Designing an antibody Fv against a helical face of Cas2

The site on the CRISPR-associated endonuclease Cas2, here from Gammaproteobacteria, poses a mixed chemical problem. Its helices present small nonpolar patches among flexible amide side chains, with basic residues in one area and acidic residues in another. A binder has to cover the nonpolar surface while compensating the polar groups it takes out of water.

The target sequence is: MDKPLWLISYDVSHPKRLRRIYQYCSQNGWPLQKSVFVFALNKAEKAQACQELIDLLDSDEDKLLCIPFNPTAGSFHLMPPTDLVIAHDDPRLARFVQ

The starting Fv is: VH: EVQLQESGPSLVKPSQTLSLTCSVTGDSITRGFWSWIRKFPGNKLEYMGYITYEGDTAYHPSLKSRISITRDTSKNQHYLQLSSVTTEDTATYYCANLPLGYWGEGTLVTVSA VL: DIVLTQSPATLSVTPGDSVSLSCRASQSVTFLLHWYQQKSHESPRLLIKYGDERESGIPSRFSGSGSGTDFTLSINSVETEDFGMYFCQQSRLSSRTFGGGTKLEIK

Folding the sequences together gives this model.
């Protein structure tokens, strides 16, 4: 359906917690790059996902970011070093747009 | 210590609306997710839905035309309404916060003419 | 919906026996599987979360294992207080469901 996109990124040091947060994100979202995922979530689902991610993490050691994902003109993603620019009409973004 | 307590009628007639209250003490309902679960005769559990800390709801698809979960943060309570009940809605109803392992004591609701 | 199938439906044992309870998911839930105990006239109690993490205050005779679709709750040396119902529950983001339960009863 028409669910907003969310960019979720984590920084997790402990091997077991890292494996589990990766499994969670891989099952429920799309990898954009290492430790960075895109989720399609309505408001209730977003709150749920963030709470589950927080429960999987250690609040003293780990970091979590969740922000709206709205790529526009001027958005940029450097994939292999030779893929320097991603514009709003880049075909690589089509798989993230509803 | 966090405690959850369900309250409401124990007998409801078919076609009526079932209304239950969950009273929470020891923690704020503005944190976490607050759920309703029911246990049918025969020990089958059904997750009915939840309300988030921001007040947004999500419901089991089979119930979404009949269910409403709301809250009153000033009373630290959340509520279940289930409309157009039938005898198949007879169950023990629990409020819960599953991630934190909190469950109410449960209340048996019988739907009978 | 993800269907969780618990087996056996009933398990009759003598105190001191060690037992294993099975939960099979119709599709992968990775590690997002939790175990609850419900004794007669009591509310469910969380035992194991995330497949293998014992909840605080739960005796060490309880342990969980498995991932993906096949999960096991193990009870080493069953005590009389352990008799009752055991449920698995999955918390995959898109849905939440319970298994049908296993009754642990005295032989």
């Amino acid at each position: 359906m028409d669910k907003p996109l969310w960019l979720i990124s984590y920084d997790v040091s402990h091997p077991k917690r890292l494996r589990r947060i990766y499994q969670y994100c891989s099952q429920n979202g799309w990898p954009l790059q290492k430790s960075v995922f895109v989720f399609a979530l309505n408001k209730a689902e977003k709150a749920q996902a963030c709470q589950e991610l927080i429960d999987l993490l250690d609040s003293d050691e780990d970091k979590l970011l969740c922000i709206p994902f709205n790529p526009t003109a001027g958005s940029f993603h450097l994939m292999p070093p030779t893929d320097l620019v991603i514009a709003h009409d880049d075909p690589r973004l089509a798989r993230f747009v509803q | 210590e966090v405690q959850l307590q369900e309250s409401g009628p124990s007998l409801v007639k078919p076609s009526q609306t079932l209304s239950l209250t969950c009273s929470v003490t020891g923690d704020s309902i503005t944190r976490g997710f607050w759920s309703w679960i029911r246990k049918f005769p025969g020990n089958k559990l059904e997750y009915m839905g939840y309300i988030t800390y921001e007040g947004d709801t999500a419901y089991h698809p089979s119930l979404k035309s009949r269910i409403s979960i709301t809250r009153d943060t000033s009373k630290n309570q959340h509520y279940l309404q289930l409309s157009s009940v039938t005898t198949e809605d007879t169950a023990t109803y629990y409020c819960a916060n599953l991630p934190l392992g909190y469950w109410g004591e449960g209340t048996l609701v019988t739907v009978s003419a | 919906d993800i269907v969780l199938t618990q087996s056996p439906a009933t398990l009759s044992v003598t105190p001191g026996d060690s037992v294993s309870l099975s939960c099979r998911a119709s599709q992968s839930v990775t590690f997002l599987l939790h175990w609850y105990q419900q004794k007669s006239h009591e509310s469910p109690r969380l035992l194991i979360k995330y497949g293998d993490e014992r909840e605080s205050g739960i005796p060490s005779r309880f342990s969980g294992s498995g991932s993906g679709t096949d999960f096991t709750l193990s009870i080493n040396s069953v005590e009389t207080e352990d008799f009752g119902m055991y449920f698995c529950q999955q918390s995959r983001l898109s849905s939440r469901t319970f298994g049908g339960g296993t009754k642990l009863e005295i032989k």

All structures here are computed, and every effect on binding is a judgment drawn from a predicted interface, with nothing measured. H: and L: mark the binder's heavy and light chains, and residues without a prefix belong to Cas2. Numbering runs sequentially along each chain. Each variant is built on, and compared with, the best design so far, the incumbent.

The first variant is L:Asp52→Lys + L:Leu93→Phe. The aspartate, in CDR-L2, forms salt bridges with Lys16 and Arg20, while the leucine, in CDR-L3, lies against Asn28, Leu41, Gln48 and Ala49. The pair is predicted to weaken binding greatly, and the starting design stays. The Fv can no longer be placed reliably, so there are no new contacts to read. A lysine facing two basic residues is probably repelled, and the ring may fit poorly, but the effects cannot be separated.

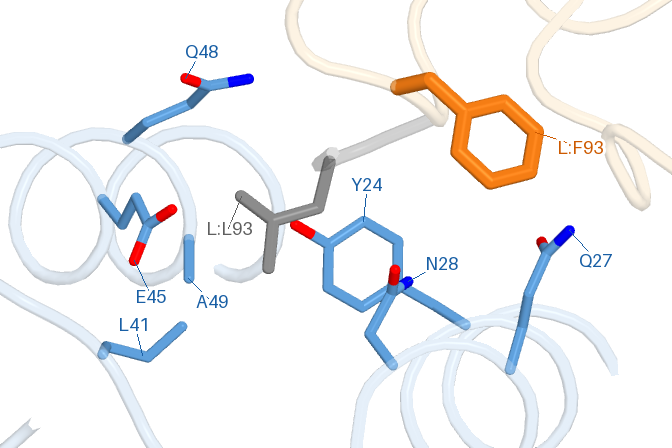
L:Leu93→Phe is overlaid on the earlier pose near Asn28, Leu41, Gln48 and Ala49, with the old side chain gray, the new one orange and target residues blue. In every panel, a dashed line is a polar contact in that particular model; the text follows the consensus of the predictions, so the two can differ.

Next comes L:Phe31→Tyr + L:Leu93→Asn. The CDR-L1 phenylalanine rests on Arg20, Gln23 and Leu56, and the leucine occupies its patch by Leu41 and Ala49. The modelled interface deteriorates sharply, again leaving no trustworthy pose. Both replacements put polar groups where hydrocarbon sat, so the cost of burying them without partners is a plausible cause.

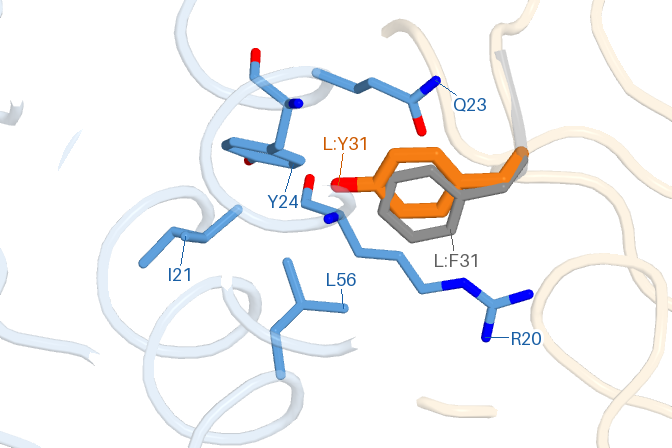
L:Phe31→Tyr is overlaid on the earlier pose beside Arg20, Gln23, Tyr24 and Leu56.

In L:Tyr50→Lys + L:Ser91→Gly, the CDR-L2 tyrosine starts out touching Leu56 and hydrogen bonding to Arg20 through its backbone, while the CDR-L3 serine only grazes Glu52. Predicted binding is about unchanged, and the pair is not kept. The lysine brushes Arg20, Asp55 and Leu56, the glycine has no lasting contact, and L:Arg92 gains a hydrogen bond to the Gln27 backbone. Either the original side chains contribute little here, or the new bond offsets their loss.

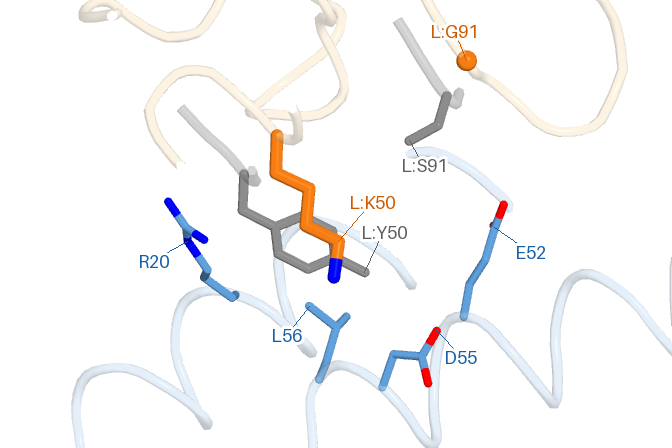
L:Tyr50→Lys + L:Ser91→Gly is shown with Arg20, Glu52, Asp55 and Leu56.

H:Phe33→Ile changes a CDR-H1 ring that sits on Ala47, Gln48 and Gln51. This is predicted to strengthen binding, and the variant becomes the incumbent. Isoleucine touches the same residues, while elsewhere L:Lys49 gains a salt bridge to Asp55 and L:Thr30 loses touch with Gln23. The local contacts do not explain the gain, though a smaller side chain may let the Fv settle differently against the helix.

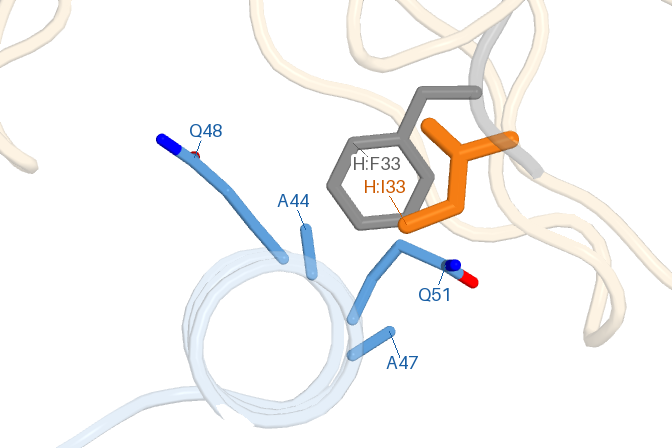
H:Phe33→Ile is shown against Ala44, Ala47, Gln48 and Gln51.

H:Thr52→Ser + L:Phe31→Met alters a CDR-H2 threonine lying on Ala44 and Ala47, together with the ring over Arg20, Gln23 and Leu56. Predicted binding weakens substantially. Serine keeps only a glancing contact with Ala47, whereas methionine retains the ring's partners and adds Tyr24. Losing the threonine methyl group beside two alanines is a reasonable suspect, although this pair does not isolate it.

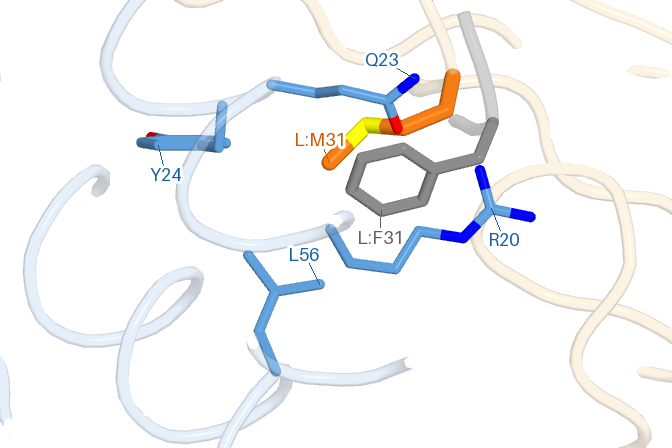
L:Phe31→Met is shown among Arg20, Gln23, Tyr24 and Leu56.

H:Asp56→Val + L:Phe31→Met combines the same light-chain replacement with one at a CDR-H2 aspartate that leans on Lys43 and Ala44. The modelled interface deteriorates badly. Valine keeps both neighbours, and methionine touches Gln23, Tyr24 and Leu56 but not Arg20. H:Tyr50 loses its packing against Gln48, H:Thr52 leaves Ala44, and the backbone bond from L:Leu93 to Gln48 disappears. This suggests a shifted pose, perhaps partly because a negative charge near Lys43 is useful even without a salt bridge.

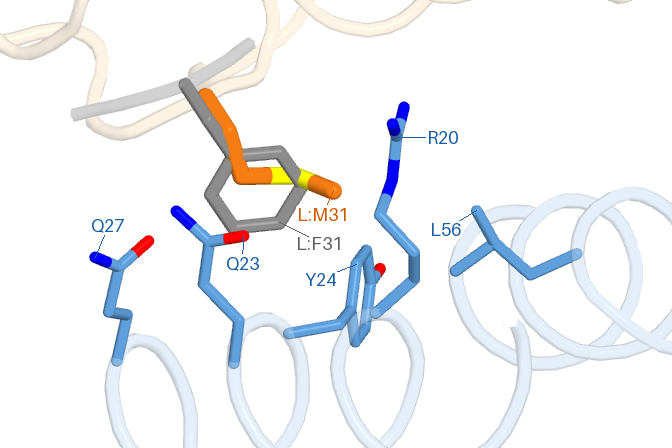
L:Phe31→Met is shown near Arg20, Gln23, Tyr24 and Leu56, with the old binder overlaid on the new pose.

The next variant is H:Tyr50→Lys + L:Phe31→Leu. This CDR-H2 tyrosine covers Ala44 and Gln48, hydrogen bonding to the former's backbone and to the latter, while the phenylalanine still meets Arg20, Gln23 and Leu56. Binding is predicted to weaken severely, and no dependable pose emerges. Placing a charge where a ring covered the helix could be costly, but the leucine's share is unknown.

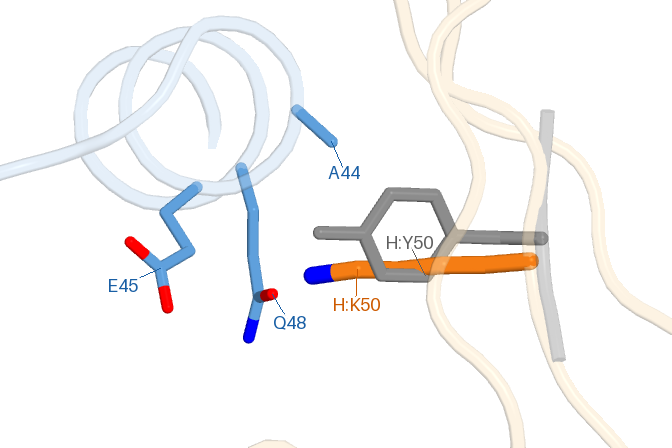
H:Tyr50→Lys is overlaid on the earlier pose next to Ala44, Glu45 and Gln48.

L:Lys49→Asn + L:Leu93→Pro replaces the framework lysine paired with Asp55 and the leucine that now touches Asn28, Gln48 and Ala49, with a backbone hydrogen bond to Gln48. The result is a large deterioration of the modelled interface. Asparagine makes no persistent contact, and proline lies against Tyr24 and Asn28, away from Gln48 and Ala49. Proline restricts the backbone and lacks an amide hydrogen, so it may reshape the loop, and the lost salt bridge may add to the cost.

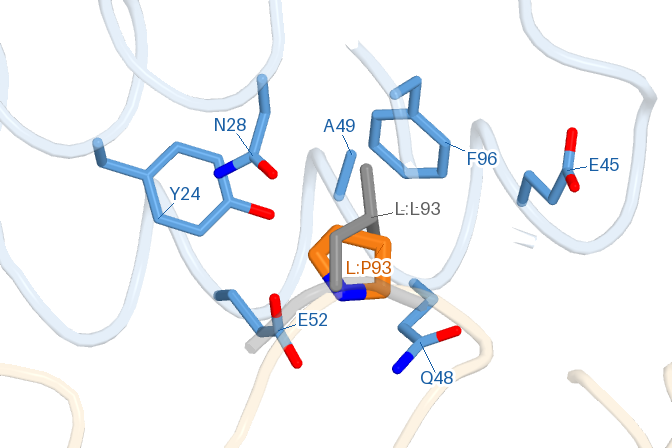
L:Leu93→Pro is shown with Tyr24, Asn28, Gln48 and Ala49.

L:Leu93→Ile + L:Arg96→Ile changes the same leucine and a CDR-L3 arginine that touches Gln48 and forms a salt bridge with Glu52. The modelled interface improves, and both replacements join H:Ile33 in the incumbent. L:Ile93 reaches Tyr24, Asn28, Leu41, Glu45 and Ala49, while L:Ile96 merely skims Gln48. L:Ser91 now hydrogen bonds to Glu52 and, through its backbone, to Gln48, and L:Phe31 picks up Tyr24. Better nonpolar fit and the new bonds seem to outweigh the lost salt bridge, though neither replacement can take the credit alone.

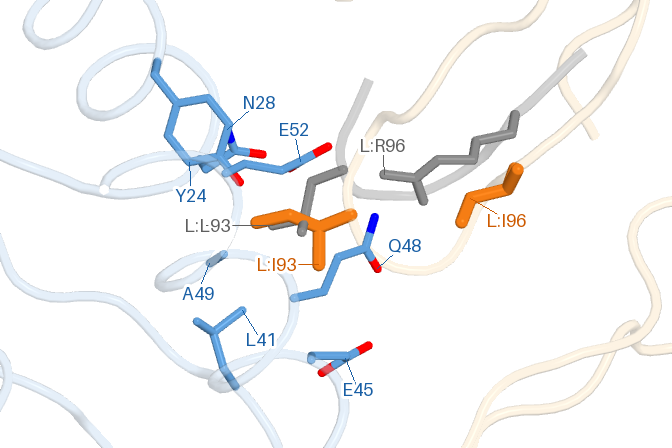
L:Leu93→Ile + L:Arg96→Ile is shown with Tyr24, Asn28, Leu41, Glu45, Gln48, Ala49 and Glu52.

In H:Pro99→Tyr + L:Phe31→Met, the CDR-H3 proline begins against Asp55, and the phenylalanine against Arg20, Gln23, Tyr24 and Leu56. Together they are predicted to strengthen binding, and both are carried forward. The tyrosine lies across Gln48, Gln51 and Glu52 and hydrogen bonds to Gln48 and Glu52. Methionine touches only Arg20 and Leu56. The L:Ser28 backbone gains a bond to Gln27, while L:Lys49 loses its salt bridge. Since the methionine also appears in two much poorer variants, the tyrosine is the likelier source of the gain, but that remains an inference.

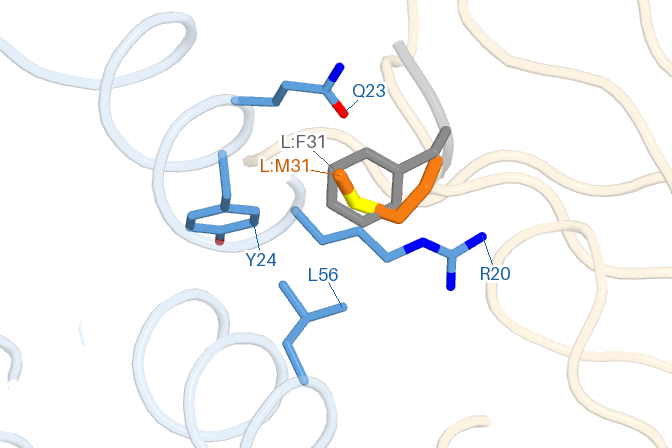
L:Phe31→Met is shown beside Arg20, Gln23, Tyr24 and Leu56.

H:Tyr99→Leu exchanges that ring over Gln48, Gln51 and Glu52 for an aliphatic side chain. Predicted binding weakens, so the tyrosine stays. Leucine touches Gln51 and Asp55, giving up both packing and hydrogen bonds at Gln48 and Glu52, and the L:Arg92 backbone also loses a bond to Gln48. Hydrophobicity alone apparently cannot replace the tyrosine's reach and shape.

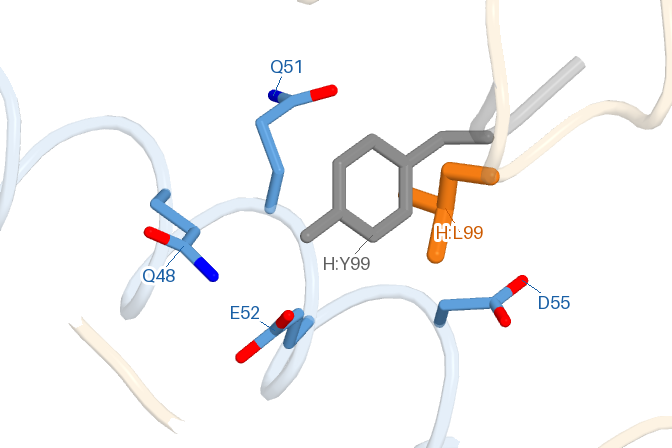
H:Tyr99→Leu is shown with Gln48, Gln51, Glu52 and Asp55.

L:Leu32→Phe enlarges a CDR-L1 residue that rests against Tyr24. The modelled interface deteriorates markedly. The ring keeps Tyr24 and reaches Leu56, but L:Met31 loses Leu56, and the backbone bonds from L:Ser28 to Gln27 and from L:Tyr50 to Arg20 vanish. The extra bulk probably displaces its neighbours, so a residue can gain contacts while the whole interface suffers.

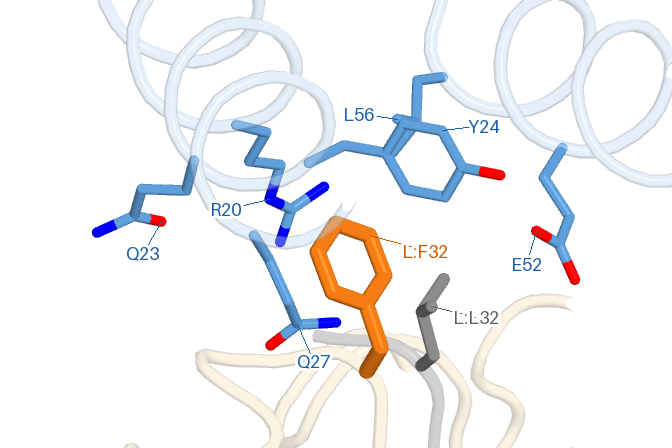
L:Leu32→Phe is shown among Arg20, Tyr24, Gln27 and Leu56.

H:Tyr50→Leu replaces the ring that covers and hydrogen bonds to Ala44 and Gln48. Predicted binding stays roughly level, and the incumbent is retained. Leucine touches only Gln48, H:Tyr99 loses its hydrogen bonds, and L:Ile93 regains Tyr24. These bonds may be worth little on balance, since water can also satisfy such groups, which hints that H:Tyr99 contributes substantially through packing.

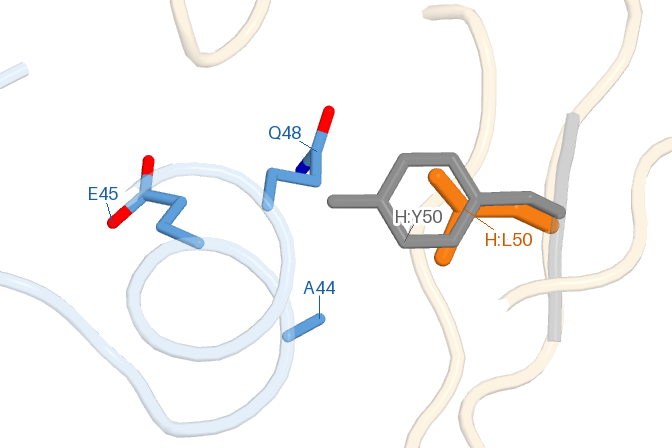
H:Tyr50→Leu is shown against Ala44, Glu45 and Gln48.

H:Tyr50→Phe removes just the hydroxyl that bonds to Gln48 and the Ala44 backbone. The modelled interface holds about steady, and the replacement is not adopted. The ring still covers both residues, and L:Ile93 again picks up Tyr24. Taken with the leucine result, this suggests that uncharged bulk against Gln48 is enough here.

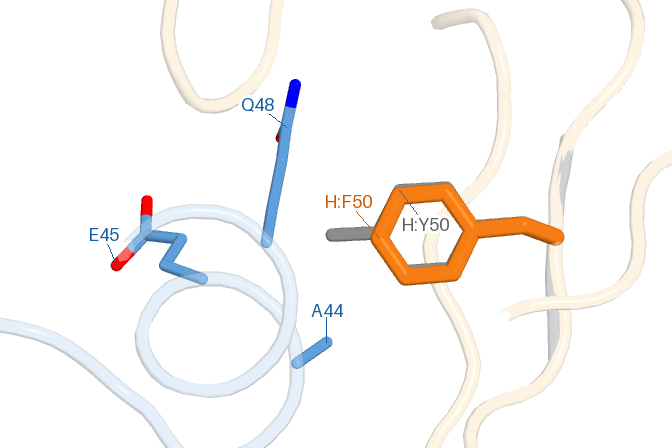
H:Tyr50→Phe is shown beside Ala44, Glu45 and Gln48.

H:Tyr53→Leu + H:Tyr99→Gly changes a CDR-H2 tyrosine on Ala47 and the CDR-H3 tyrosine across Gln48, Gln51 and Glu52. The pair is predicted to weaken binding greatly. Leucine finds no stable contact, and glycine scarcely reaches Asp55. H:Ile33 also loses Ala47, H:Thr52 loses Ala44, and L:Thr30 loses its bond to Gln27. Removing both rings probably loosens the heavy chain's seat along the helix, with each one's share unresolved.

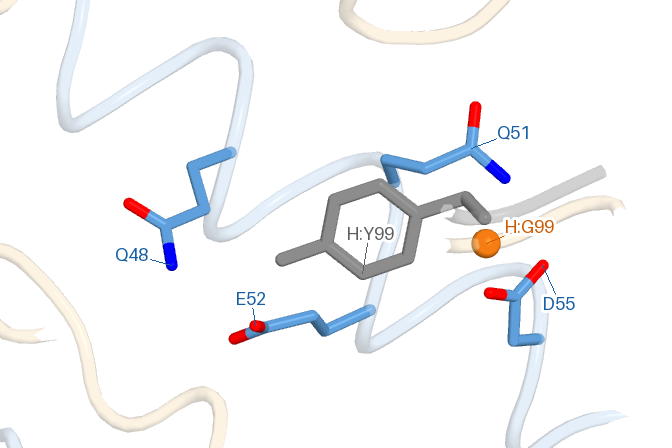
H:Tyr99→Gly is shown with Gln48, Gln51, Glu52 and Asp55.

The best design overall carries H:Phe33→Ile + H:Pro99→Tyr + L:Phe31→Met + L:Leu93→Ile + L:Arg96→Ile. Its interface is confidently modelled, and it is predicted to bind far better than the starting Fv.

Its sequence is: VH: EVQLQESGPSLVKPSQTLSLTCSVTGDSITRGIWSWIRKFPGNKLEYMGYITYEGDTAYHPSLKSRISITRDTSKNQHYLQLSSVTTEDTATYYCANLYLGYWGEGTLVTVSA VL: DIVLTQSPATLSVTPGDSVSLSCRASQSVTMLLHWYQQKSHESPRLLIKYGDERESGIPSRFSGSGSGTDFTLSINSVETEDFGMYFCQQSRISSITFGGGTKLEIK

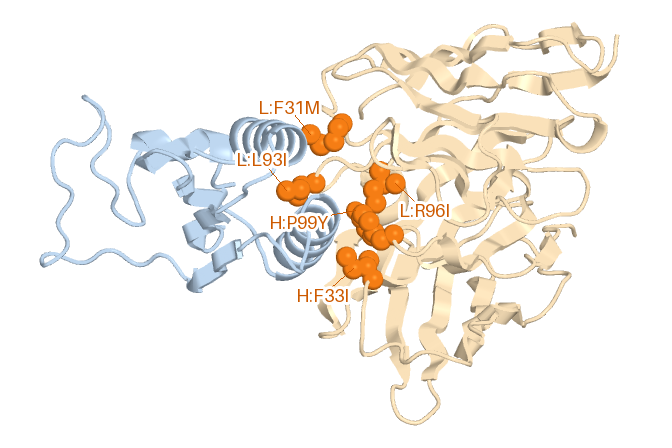
The whole final complex is shown with Cas2 pale blue, the Fv pale orange and the side chains that differ from the start as orange spheres.

The predictions favor a binder that closely covers the helix from Lys43 to Glu52, with Gln48 at the centre. On the heavy chain, that means a compact branched residue at H:33, a tyrosine at H:99, and a sizeable uncharged side chain at H:50, where the hydroxyl appears optional. H:Thr52, H:Tyr53 and H:Asp56 cover the end around Lys43, Ala44 and Ala47 and seem worth keeping, although each is changed only alongside another replacement.

On the light chain, the predictions favor a branched aliphatic residue at L:93 against Leu41 and Ala49, leucine at L:32 against Tyr24, and phenylalanine or methionine at L:31 over Arg20 and Leu56. The acidic L:Asp52 and L:Glu53 complement the patch formed by Lys16 and Arg20, while CDR-L1 hydrogen bonds to Gln27 and CDR-L3 to Glu45, Gln48 and Glu52. Salt bridges to Glu52 and Asp55 appear dispensable. The clearest things to avoid are phenylalanine at L:32 and leucine in place of the tyrosine at H:99. Paired replacements also argue, less directly, against lysine at L:52 or H:50, and against an aromatic residue, a polar residue or proline at L:93.